Biochemist: The target surface here is a mixed one: greasy patches and an exposed aromatic ring lie among side chains of both charges. A binder must cover the nonpolar parts snugly while placing each of its own charges beside an opposite one. The target is the polymerase nucleotidyl transferase domain-containing protein from Cyanobacteriota, and the binder is an antibody Fv, heavy plus light variable domain. Everything we say about structure and binding is a computational inference, not an observation. These are the sequences, numbered sequentially along each chain.

Target: MQNTPKRECRSTTCCSHGHLSTRQYASTKAMITEKQIHRLCQAIDQQFKPEKIILFGSYAYGSPRADSDVDLLIVIPHKIRNTEMAMAIWRAIQPNFPVDLIVRSPSELVWRYQEYDPLIRTAVDQGTVLYS

Starting heavy and light chains: VH: QVQLQQSDAELVKPGASVKISCKASGYTSTDFAMHWVKQKPEQGLEWIGYIDTEDDTIKYNEKFKGKATLTADKSSSTAYMQLNSLTSEDSAVYFCKMYELDYWGQGTTLTVSS VL: DIVMTQSQKFMSTSLGNRVSVTCKASQNIRRLVAWFQQKPGQSPKTLIYSASYRFSGVPDRFTGSGSGTDFTLTINNVQSEDLAEYFCQQDYSISLTFGGGTKLEIK

Folding the sequences together gives this model.
Amino acid sequence: MQNTPKRECRSTTCCSHGHLSTRQYASTKAMITEKQIHRLCQAIDQQFKPEKIILFGSYAYGSPRADSDVDLLIVIPHKIRNTEMAMAIWRAIQPNFPVDLIVRSPSELVWRYQEYDPLIRTAVDQGTVLYS
Amino acid sequence: QVQLQQSDAELVKPGASVKISCKASGYTSTDFAMHWVKQKPEQGLEWIGYIDTEDDTIKYNEKFKGKATLTADKSSSTAYMQLNSLTSEDSAVYFCKMYELDYWGQGTTLTVSS
Amino acid sequence: DIVMTQSQKFMSTSLGNRVSVTCKASQNIRRLVAWFQQKPGQSPKTLIYSASYRFSGVPDRFTGSGSGTDFTLTINNVQSEDLAEYFCQQDYSISLTFGGGTKLEIK
């Protein structure tokens, strides 16, 4: 949890001698909003035209914290390394909040699901499809 | 840029074993995934198996269980396929095929004869 | 499991023509098909993946289409170097299967 000298708000100030609780706004990092996630996915879709974007992890089915990354599974046809495609997307889009981009080809998504890959199973079964 | 270099052709006798190598060059990751494929003259391509060094997954075509053993050495970016108890039916060209990059090796011709 | 069928074993065409190689899957595999070219004495070379995406360095005259069970590789403006055998492959499963191949001749 981080502090911000933002407003004044301070329930917390006040502190006065004061310590801030985690809920008491000590963190300088704000939770990532649905609108921020939506705008990011729109930018990815506009430039890369993925087959699917799946939100998974704490923002989809958990309790995200201020320091949690947004986890996106980008399903896109490609024949380079998954990490290279993820980096290409990241560099082109320049996200302004912490995001973890996981790339899988449509083929890899399908067969890993059939083979019970834990990440793929959880993301597909419990995640939120933001684009398809 | 990325190339898959397979070991040289082999001429062996029935009952022997052979180990075919496939080395990736121009590839900078320590993790890789590789398919192995058999091709006989006038027969099509036949999938043997798959090995992924990232999650240690190995999958075999049922037809090749007991015949083929797939291994890999991350430090040398090399995949291996051992073929056991060779018969004339094992005479073929064997290819490695990288999964992520979809590149094929040049092939290794195996001839099993007495 | 998934049988890939290329009913045309042999095709003949002339330079500059358009030729289509077909492939049928025994089940719906969505768009999860690749096409390969193999010239005599050489290893296969990837042309198309995910039904219609050209692999790096493949000329524009190679196109792929189809989904579900029926897939087509089309070669426009056939060149002499296109004399080869063409295979489809499904990658819907990790257990790859291949079509039997179609040999293209140029007359």

Structural biologist: On the target, the nonpolar part is Pro77, Ile80, Pro106, Val110 and Trp111. Around it sit the basic Lys79, Arg81 and Arg112 and the acidic Glu51, Glu108, Glu115 and Asp117. In the starting model, the light chain mostly covers the loop at Pro77 to Lys79 and the helix at Pro106 to Val110. The heavy chain handles Arg81, Trp111, Arg112 and Glu115.

Biochemist: Take the first variant, with two mutations: heavy Asp55 to Glu in CDR-H2, and light Tyr49 to Trp in the framework beside CDR-L2. How does it fare?

Structural biologist: It is predicted to destabilize the complex by a large margin, so the starting design remains the running best. Yet the direct contacts barely change. Heavy Asp55 forms a salt bridge with target Arg112, and Glu55 keeps it, though it also lies near the like-charged Asp117. Light Trp49 covers Pro77, His78 and Lys79 just as Tyr49 does. Light Phe55 loses Lys79 and light Asp91 loses its packing on Ser107. These contacts don't account for so large a drop.

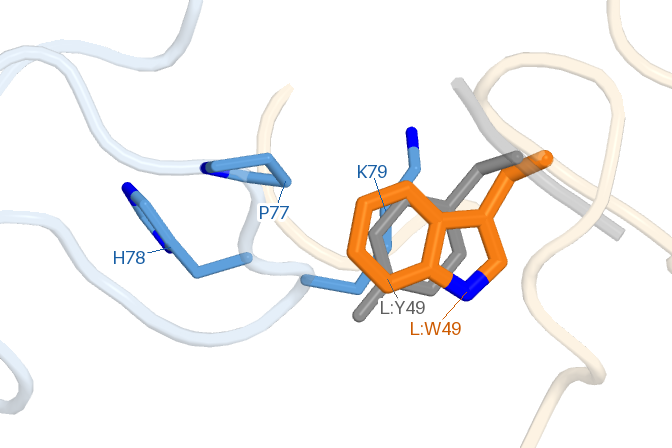
Light Tyr49 to Trp beside target Pro77, His78 and Lys79, with the old side chain in gray, the new one in orange and the target residues in blue. Each close-up shows one of several predicted models, with close polar atoms joined by dashes; the text counts only contacts that most of the models share.

Biochemist: The next variant changes two neighbors in CDR-L3 of the starting design: light Asp91 to Glu and light Tyr92 to Phe.

Structural biologist: The calculation favors this one, and it becomes the running best. Light Asp91 packs on target Ser107 and hydrogen-bonds to it through its backbone. Glu91 keeps that backbone bond and adds a salt bridge with Lys79, probably because its side chain is longer. Phe92 stays against Val110 and Gln114, as Tyr92 was. Elsewhere, heavy Glu100 gains a hydrogen bond to Asn82 and heavy Leu101 reaches Arg81, while heavy Ser29 loses its hydrogen bond to Arg81. The new salt bridge is a plausible source of the gain, but the two mutations are not separated.

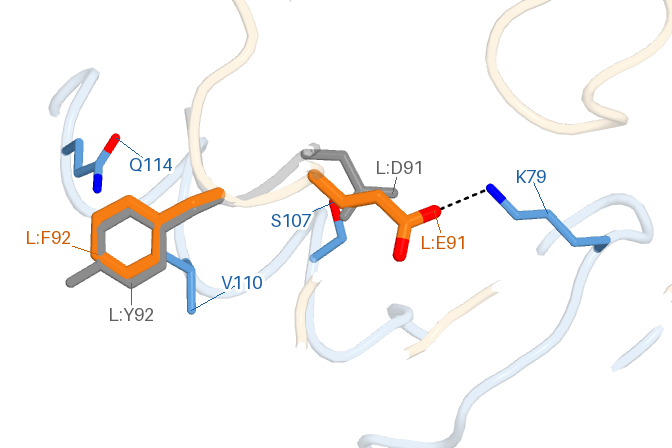
Light Tyr92 to Phe and light Asp91 to Glu, with target Lys79, Ser107, Val110 and Gln114.

Biochemist: Now CDR-H3, with heavy Glu100 to Pro and heavy Leu101 to Asn together.

Structural biologist: This pair is expected to help, and both mutations are carried forward. That is striking, because contacts disappear. Heavy Glu100 hydrogen-bonds to target Asn82 but sits near the like-charged Glu108; Pro100 only grazes Lys79 and Ile80. Leu101 packs on Ile80 and Arg81, whereas Asn101 has just a slight touch on Lys79. Heavy Tyr99 also leaves Glu108. Relief from the repulsion between Glu100 and Glu108 may be what pays for the losses.

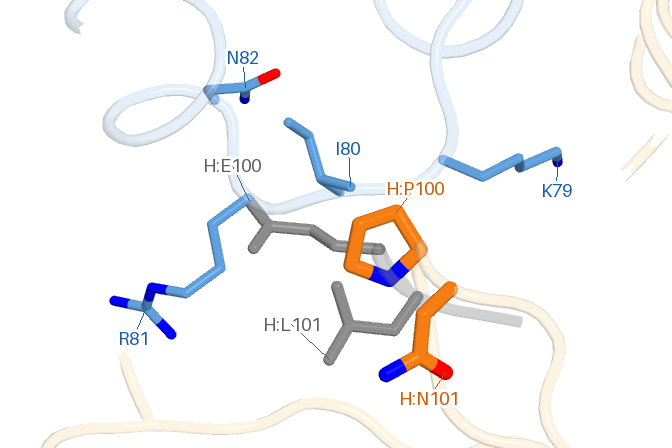
Heavy Glu100 to Pro and heavy Leu101 to Asn, near target Lys79, Ile80, Arg81 and Asn82.

Biochemist: What about heavy Tyr27 to Phe in CDR-H1, combined with light Tyr53 to Lys in CDR-L2?

Structural biologist: The complex is predicted to be weaker, and the running best stands. Heavy Tyr27 rests on target Arg81, but Phe27 finds no lasting partner. Light Lys53 still lies on Pro77, as Tyr53 does, though neighboring Ser50 lets go of that proline. A charged lysine is probably a poorer match than an aromatic ring for nonpolar Pro77, but the loss at position 27 could matter as much.

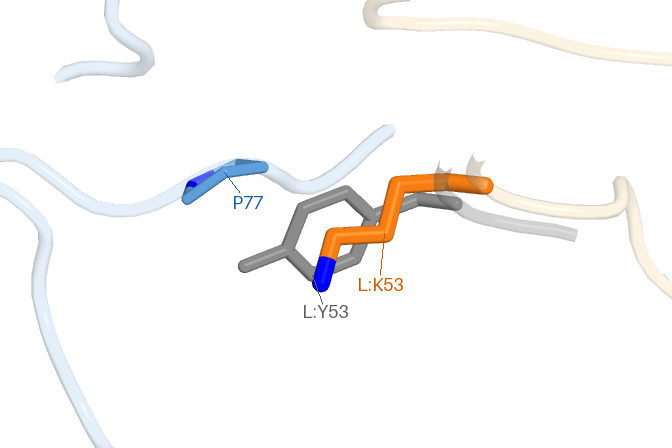
Light Tyr53 to Lys beside target Pro77.

Biochemist: And a variant with heavy Tyr27 to Leu and, in CDR-L3, light Phe92 to Leu?

Structural biologist: It is disfavored by the calculation, so neither mutation is kept. Heavy Leu27, like Phe27 before it, loses target Arg81. Light Leu92 holds on to Val110, where Phe92 sits. Heavy Thr28 picks up a hydrogen bond to Glu84, evidently not enough to compensate. Leucine offers no aromatic face at position 92, which may weaken the packing, but the two changes can't be told apart.

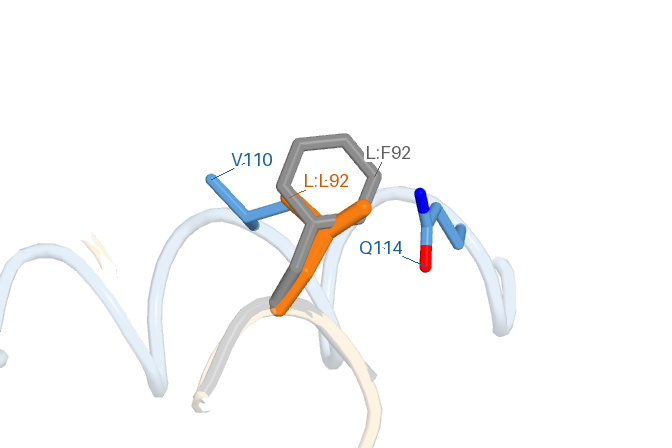
Light Phe92 to Leu, with target Val110 and Gln114.

Biochemist: Next, heavy Pro100 to Glu, with light Phe55 to Gln in CDR-L2.

Structural biologist: These mutations are expected to hurt, and the running best is unchanged. Heavy Glu100 now packs on target Arg81, where Pro100 merely brushes Lys79 and Ile80. Light Gln55 stays on Lys79 like Phe55, and heavy Tyr99 regains Glu108. So the count of contacts isn't the problem. One likely cost is that a negative charge returns to a loop close to Glu108.

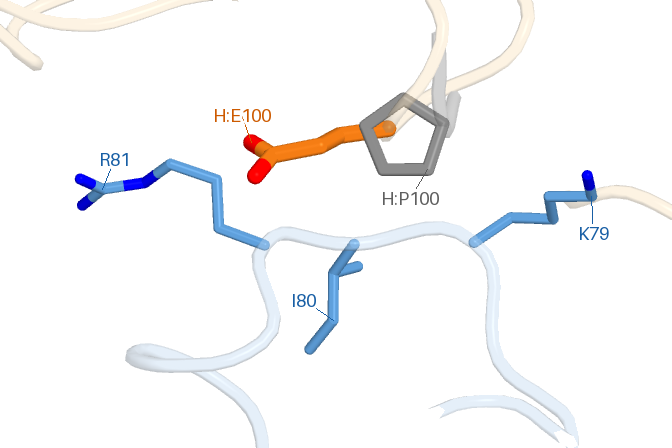
Heavy Pro100 to Glu, near target Lys79, Ile80 and Arg81.

Biochemist: Two light-chain tyrosines change in the following variant: Tyr49 to Asn and Tyr53 to Phe.

Structural biologist: A large predicted loss; the running best holds. The model no longer settles on a trustworthy placement, so the new contacts can't be read. What is at stake is clear from the old ones: light Tyr49 covers target Pro77, His78 and Lys79, and Tyr53 adds to the cover on Pro77. Asparagine is small and polar, so it probably can't replace the broad ring at 49.

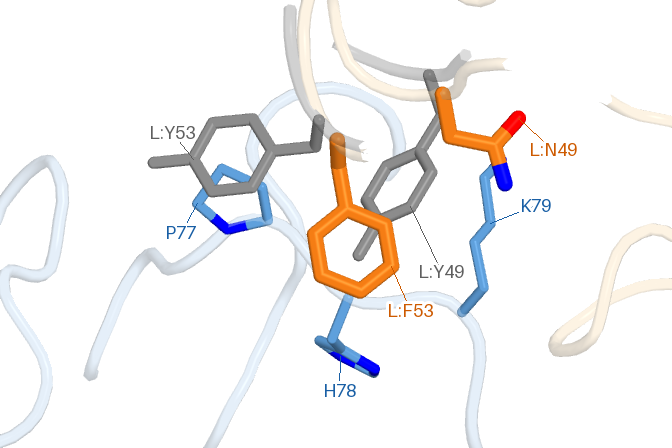
Light Tyr49 to Asn and light Tyr53 to Phe, laid onto the earlier design's pose, with target Pro77, His78 and Lys79.

Biochemist: Suppose two arginines enter the light chain, Leu32 to Arg in CDR-L1 and Ser93 to Arg in CDR-L3.

Structural biologist: The variant is predicted to destabilize the complex severely, and it goes no further. Again the modelled placement is unreliable. Light Leu32 normally nestles against target Pro106, Ser107 and Val110, while Ser93 lightly meets Trp111 and Gln114. A bulky, charged arginine likely suits the nonpolar spot at Leu32 badly, though the second arginine may share the blame.

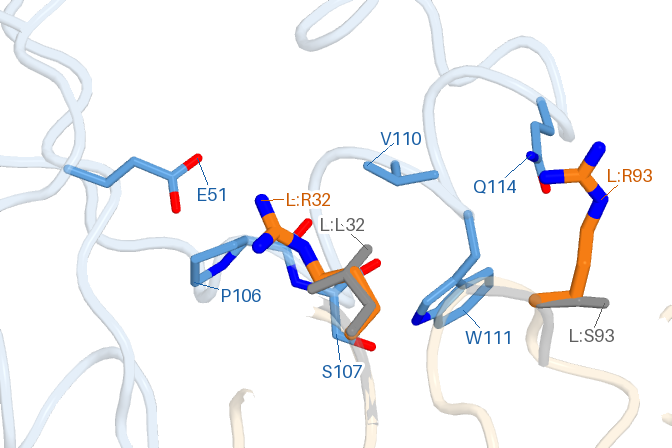
Light Leu32 to Arg and light Ser93 to Arg, laid onto the earlier design's pose, with target Glu51, Pro106, Ser107, Val110, Trp111 and Gln114.

Biochemist: Then light Tyr49 to Arg, together with light Ile94 to Met in CDR-L3.

Structural biologist: The calculation strongly disfavors it, leaving the running best in place. No dependable pose emerges here either. Light Tyr49 lies over target Pro77, His78 and Lys79, so Arg49 would bring a positive charge toward a lysine, a probable source of repulsion. Ile94 packs on Trp111, and whether Met94 could do the same is not shown.

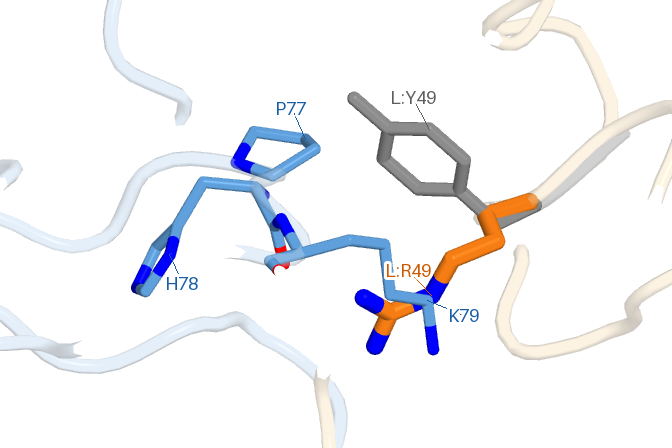
Light Tyr49 to Arg, laid onto the earlier design's pose, with target Pro77, His78 and Lys79.

Biochemist: Back to CDR-H3: heavy Tyr99 to Glu, paired with light Tyr53 to Thr.

Structural biologist: Binding is predicted to suffer, and the running best stays. Heavy Tyr99 both packs on target Trp111 and hydrogen-bonds to it; Glu99 holds nothing steadily. Light Thr53 keeps only a faint touch on Pro77. Heavy Tyr50 moves onto Trp111 and heavy Pro100 onto Lys79 and Ile80, without rescuing the variant. Glutamate has no aromatic ring to offer Trp111, which likely contributes.

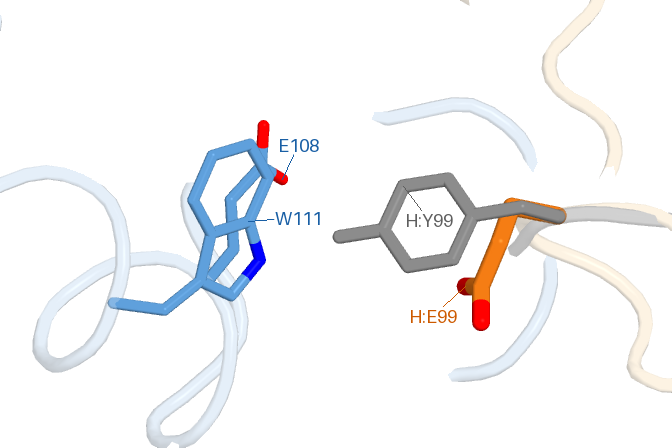
Heavy Tyr99 to Glu, near target Glu108 and Trp111.

Biochemist: With the opposite charge, heavy Tyr99 to Lys, and light Tyr53 to Val?

Structural biologist: This is expected to hurt a great deal, and it is set aside. The model gives no reliable pose, so we can only reason from what Tyr99 does on target Trp111 and Tyr53 on Pro77. Lysine, like glutamate, lacks the ring that faces Trp111. Its positive charge might have suited nearby Glu108, but the prediction shows no benefit.

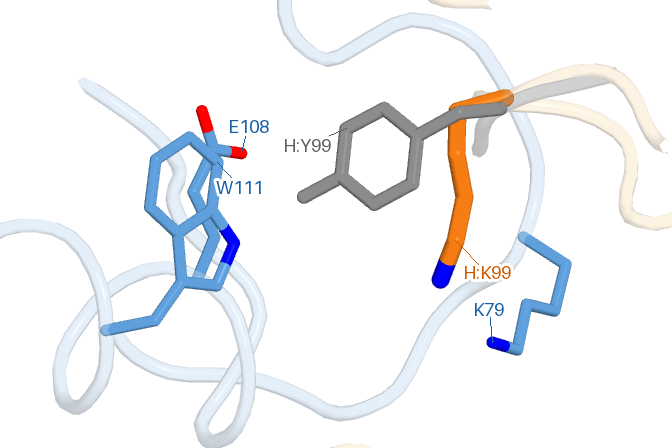
Heavy Tyr99 to Lys, laid onto the earlier design's pose, with target Lys79, Glu108 and Trp111.

Biochemist: A gentler change, perhaps: heavy Tyr99 to Phe, with light Leu32 to Phe.

Structural biologist: It is disfavored too, and the running best survives. Heavy Phe99 still packs on target Trp111 and adds Glu108, but the hydrogen bond to Trp111 is gone, as expected without the hydroxyl. Light Phe32 touches the same Pro106, Ser107 and Val110 as Leu32. Around them, light Glu91 loses its backbone hydrogen bond to Ser107 and light Ser50 leaves Pro77, while heavy Tyr50 gains Trp111 and light Ile94 gains Glu115. Which mutation costs more is unresolved.

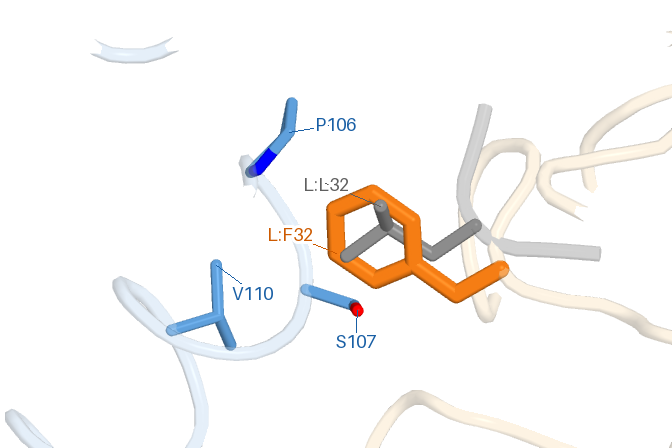
Light Leu32 to Phe against target Pro106, Ser107 and Val110.

Biochemist: Now heavy Thr28 to Gln in CDR-H1, with heavy Pro100 to Ile.

Structural biologist: A heavy predicted loss, so Thr28 and Pro100 both remain. On contacts alone this is puzzling: heavy Ile100 packs on target Ile80 and Arg81, more than Pro100 manages. Thr28 gives up only a slight touch on Arg81 when it becomes Gln. The contacts don't explain the size of the drop.

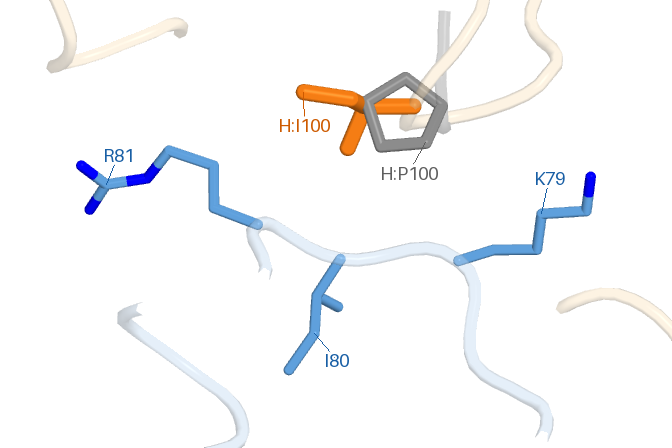
Heavy Pro100 to Ile, near target Lys79, Ile80 and Arg81.

Biochemist: And heavy Pro100 to Ser, with light Phe55 to Tyr?

Structural biologist: Essentially no change is predicted, and the running best is kept. Heavy Ser100 packs on target Arg81, and light Tyr55 stays on Lys79 as Phe55 does. Heavy Tyr50 gains Trp111 and heavy Tyr99 gains Glu108, with no net benefit. A small, uncharged residue seems to be tolerated at heavy 100.

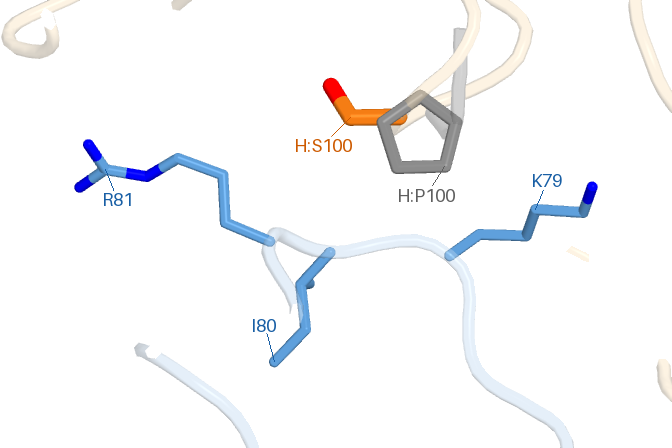
Heavy Pro100 to Ser, near target Lys79, Ile80 and Arg81.

Biochemist: The first pair now returns, on the current running best: heavy Asp55 to Glu and light Tyr49 to Trp.

Structural biologist: This time it is predicted to stabilize the complex, and it becomes the running best. The direct contacts match those of the first attempt: heavy Glu55 keeps the salt bridge with target Arg112 while lying near Asp117, and light Trp49 covers Pro77, His78 and Lys79. Light Ser50 loses Pro77 and Phe55 loses Lys79. What differs is the background, which now carries light Glu91 and Phe92 and heavy Pro100 and Asn101. The effect seems to depend on that setting, but the contacts don't show how.

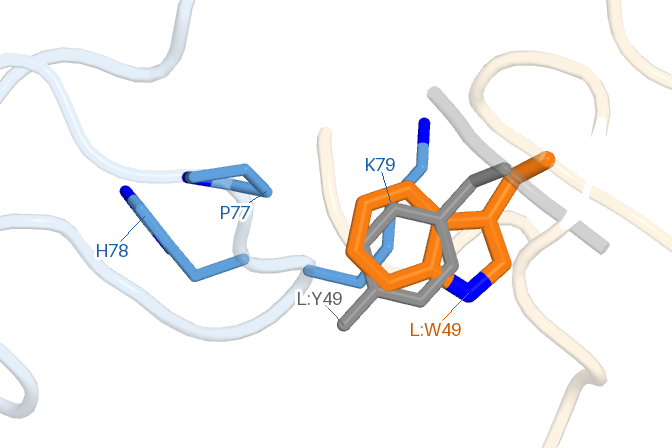
Light Tyr49 to Trp in the later background, with target Pro77, His78 and Lys79.

Biochemist: On this new background, consider heavy Pro100 to Glu with light Phe92 to Tyr.

Structural biologist: The pair is expected to hurt, and it is not carried forward. Heavy Glu100 even forms a salt bridge with target Arg81, joined there by heavy Glu54 and a backbone hydrogen bond from heavy Asp31. Heavy Tyr99 also hydrogen-bonds to Glu108, while heavy Ser29 stops packing on Arg81. Light Tyr92 keeps Val110 and Gln114. As before, a negative charge near Glu108 may outweigh the gains.

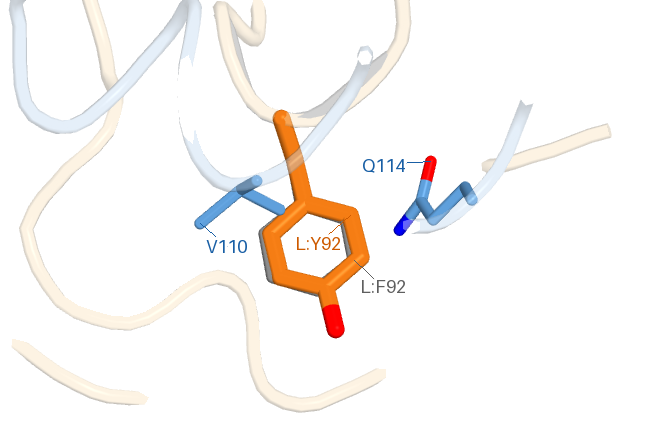
Light Phe92 to Tyr, with target Val110 and Gln114.

Biochemist: Finally, light Arg30 to Glu in CDR-L1, again with light Phe92 to Tyr.

Structural biologist: The prediction is neutral, and the running best stays as it is. Light Arg30 has a salt bridge with target Glu51; Glu30 gives that up for a slight touch on Val110. Tyr92 again matches Phe92 on Val110 and Gln114, and heavy Asp31 gains a backbone hydrogen bond to Arg81. The Glu51 salt bridge may therefore be worth little, unless the other changes offset its loss.

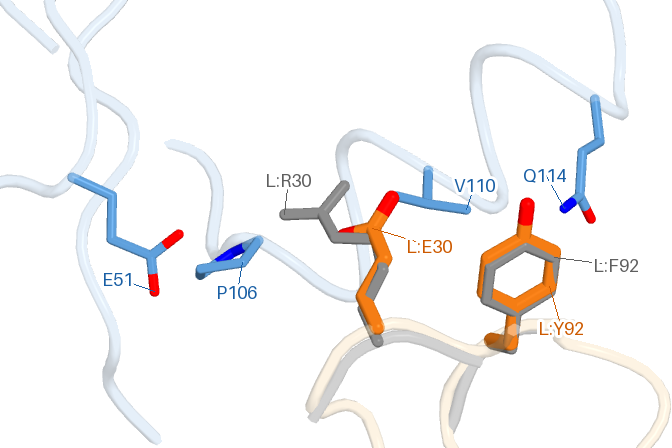
Light Phe92 to Tyr and light Arg30 to Glu, with target Glu51, Pro106, Val110 and Gln114.

Biochemist: So which design ends up on top?

Structural biologist: The one with heavy Glu55, Pro100 and Asn101 and light Trp49, Glu91 and Phe92. It is predicted to be far better than the start.

Final heavy and light chains: VH: QVQLQQSDAELVKPGASVKISCKASGYTSTDFAMHWVKQKPEQGLEWIGYIDTEEDTIKYNEKFKGKATLTADKSSSTAYMQLNSLTSEDSAVYFCKMYPNDYWGQGTTLTVSS VL: DIVMTQSQKFMSTSLGNRVSVTCKASQNIRRLVAWFQQKPGQSPKTLIWSASYRFSGVPDRFTGSGSGTDFTLTINNVQSEDLAEYFCQQEFSISLTFGGGTKLEIK

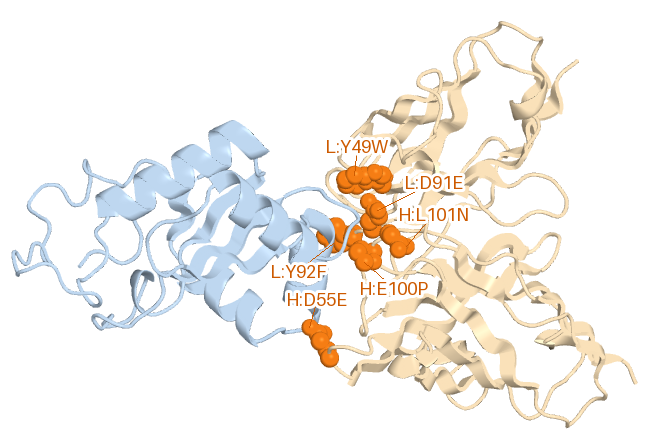
The whole final complex, with the target in pale blue, the binder in pale orange and the side chains that differ from the start as orange spheres.

Biochemist: What does this target want from a binder?

Structural biologist: The predictions favor aromatic cover over the Pro77 to Lys79 loop. Light 49 should be Tyr or Trp, with Trp helping only in the later background; Asn and Arg both came with large losses. At light 53, every replacement for Tyr sits in a losing variant, always beside another mutation. Light 32 looks best as Leu against Pro106 and Val110, and light 92 as Phe or Tyr against Val110.

On the heavy chain, Tyr99 is the residue to keep for Trp111: Glu, Lys and Phe all appear in weaker variants. Tyr27 deserves the same caution, since Phe and Leu both lose Arg81.

For charge, an acid at light 91 can pair with Lys79 if it is long enough, as Glu is. Acidic heavy 55 meets Arg112, heavy Asp102 meets Lys79 and heavy Lys59 meets Glu115, though those last two are never varied. Light Arg30 seems dispensable.

Biochemist: And what should be avoided?

Structural biologist: Glutamate at heavy 100, near Glu108, which loses both times it replaces proline, even with a salt bridge to Arg81. Pro or Ser is favored there; Ile fares badly for no visible reason. Arginine at light 32 or 49 is also best avoided. Since the mutations come in pairs, most of these lessons are leanings, not proofs. And more contacts do not reliably mean a better predicted complex.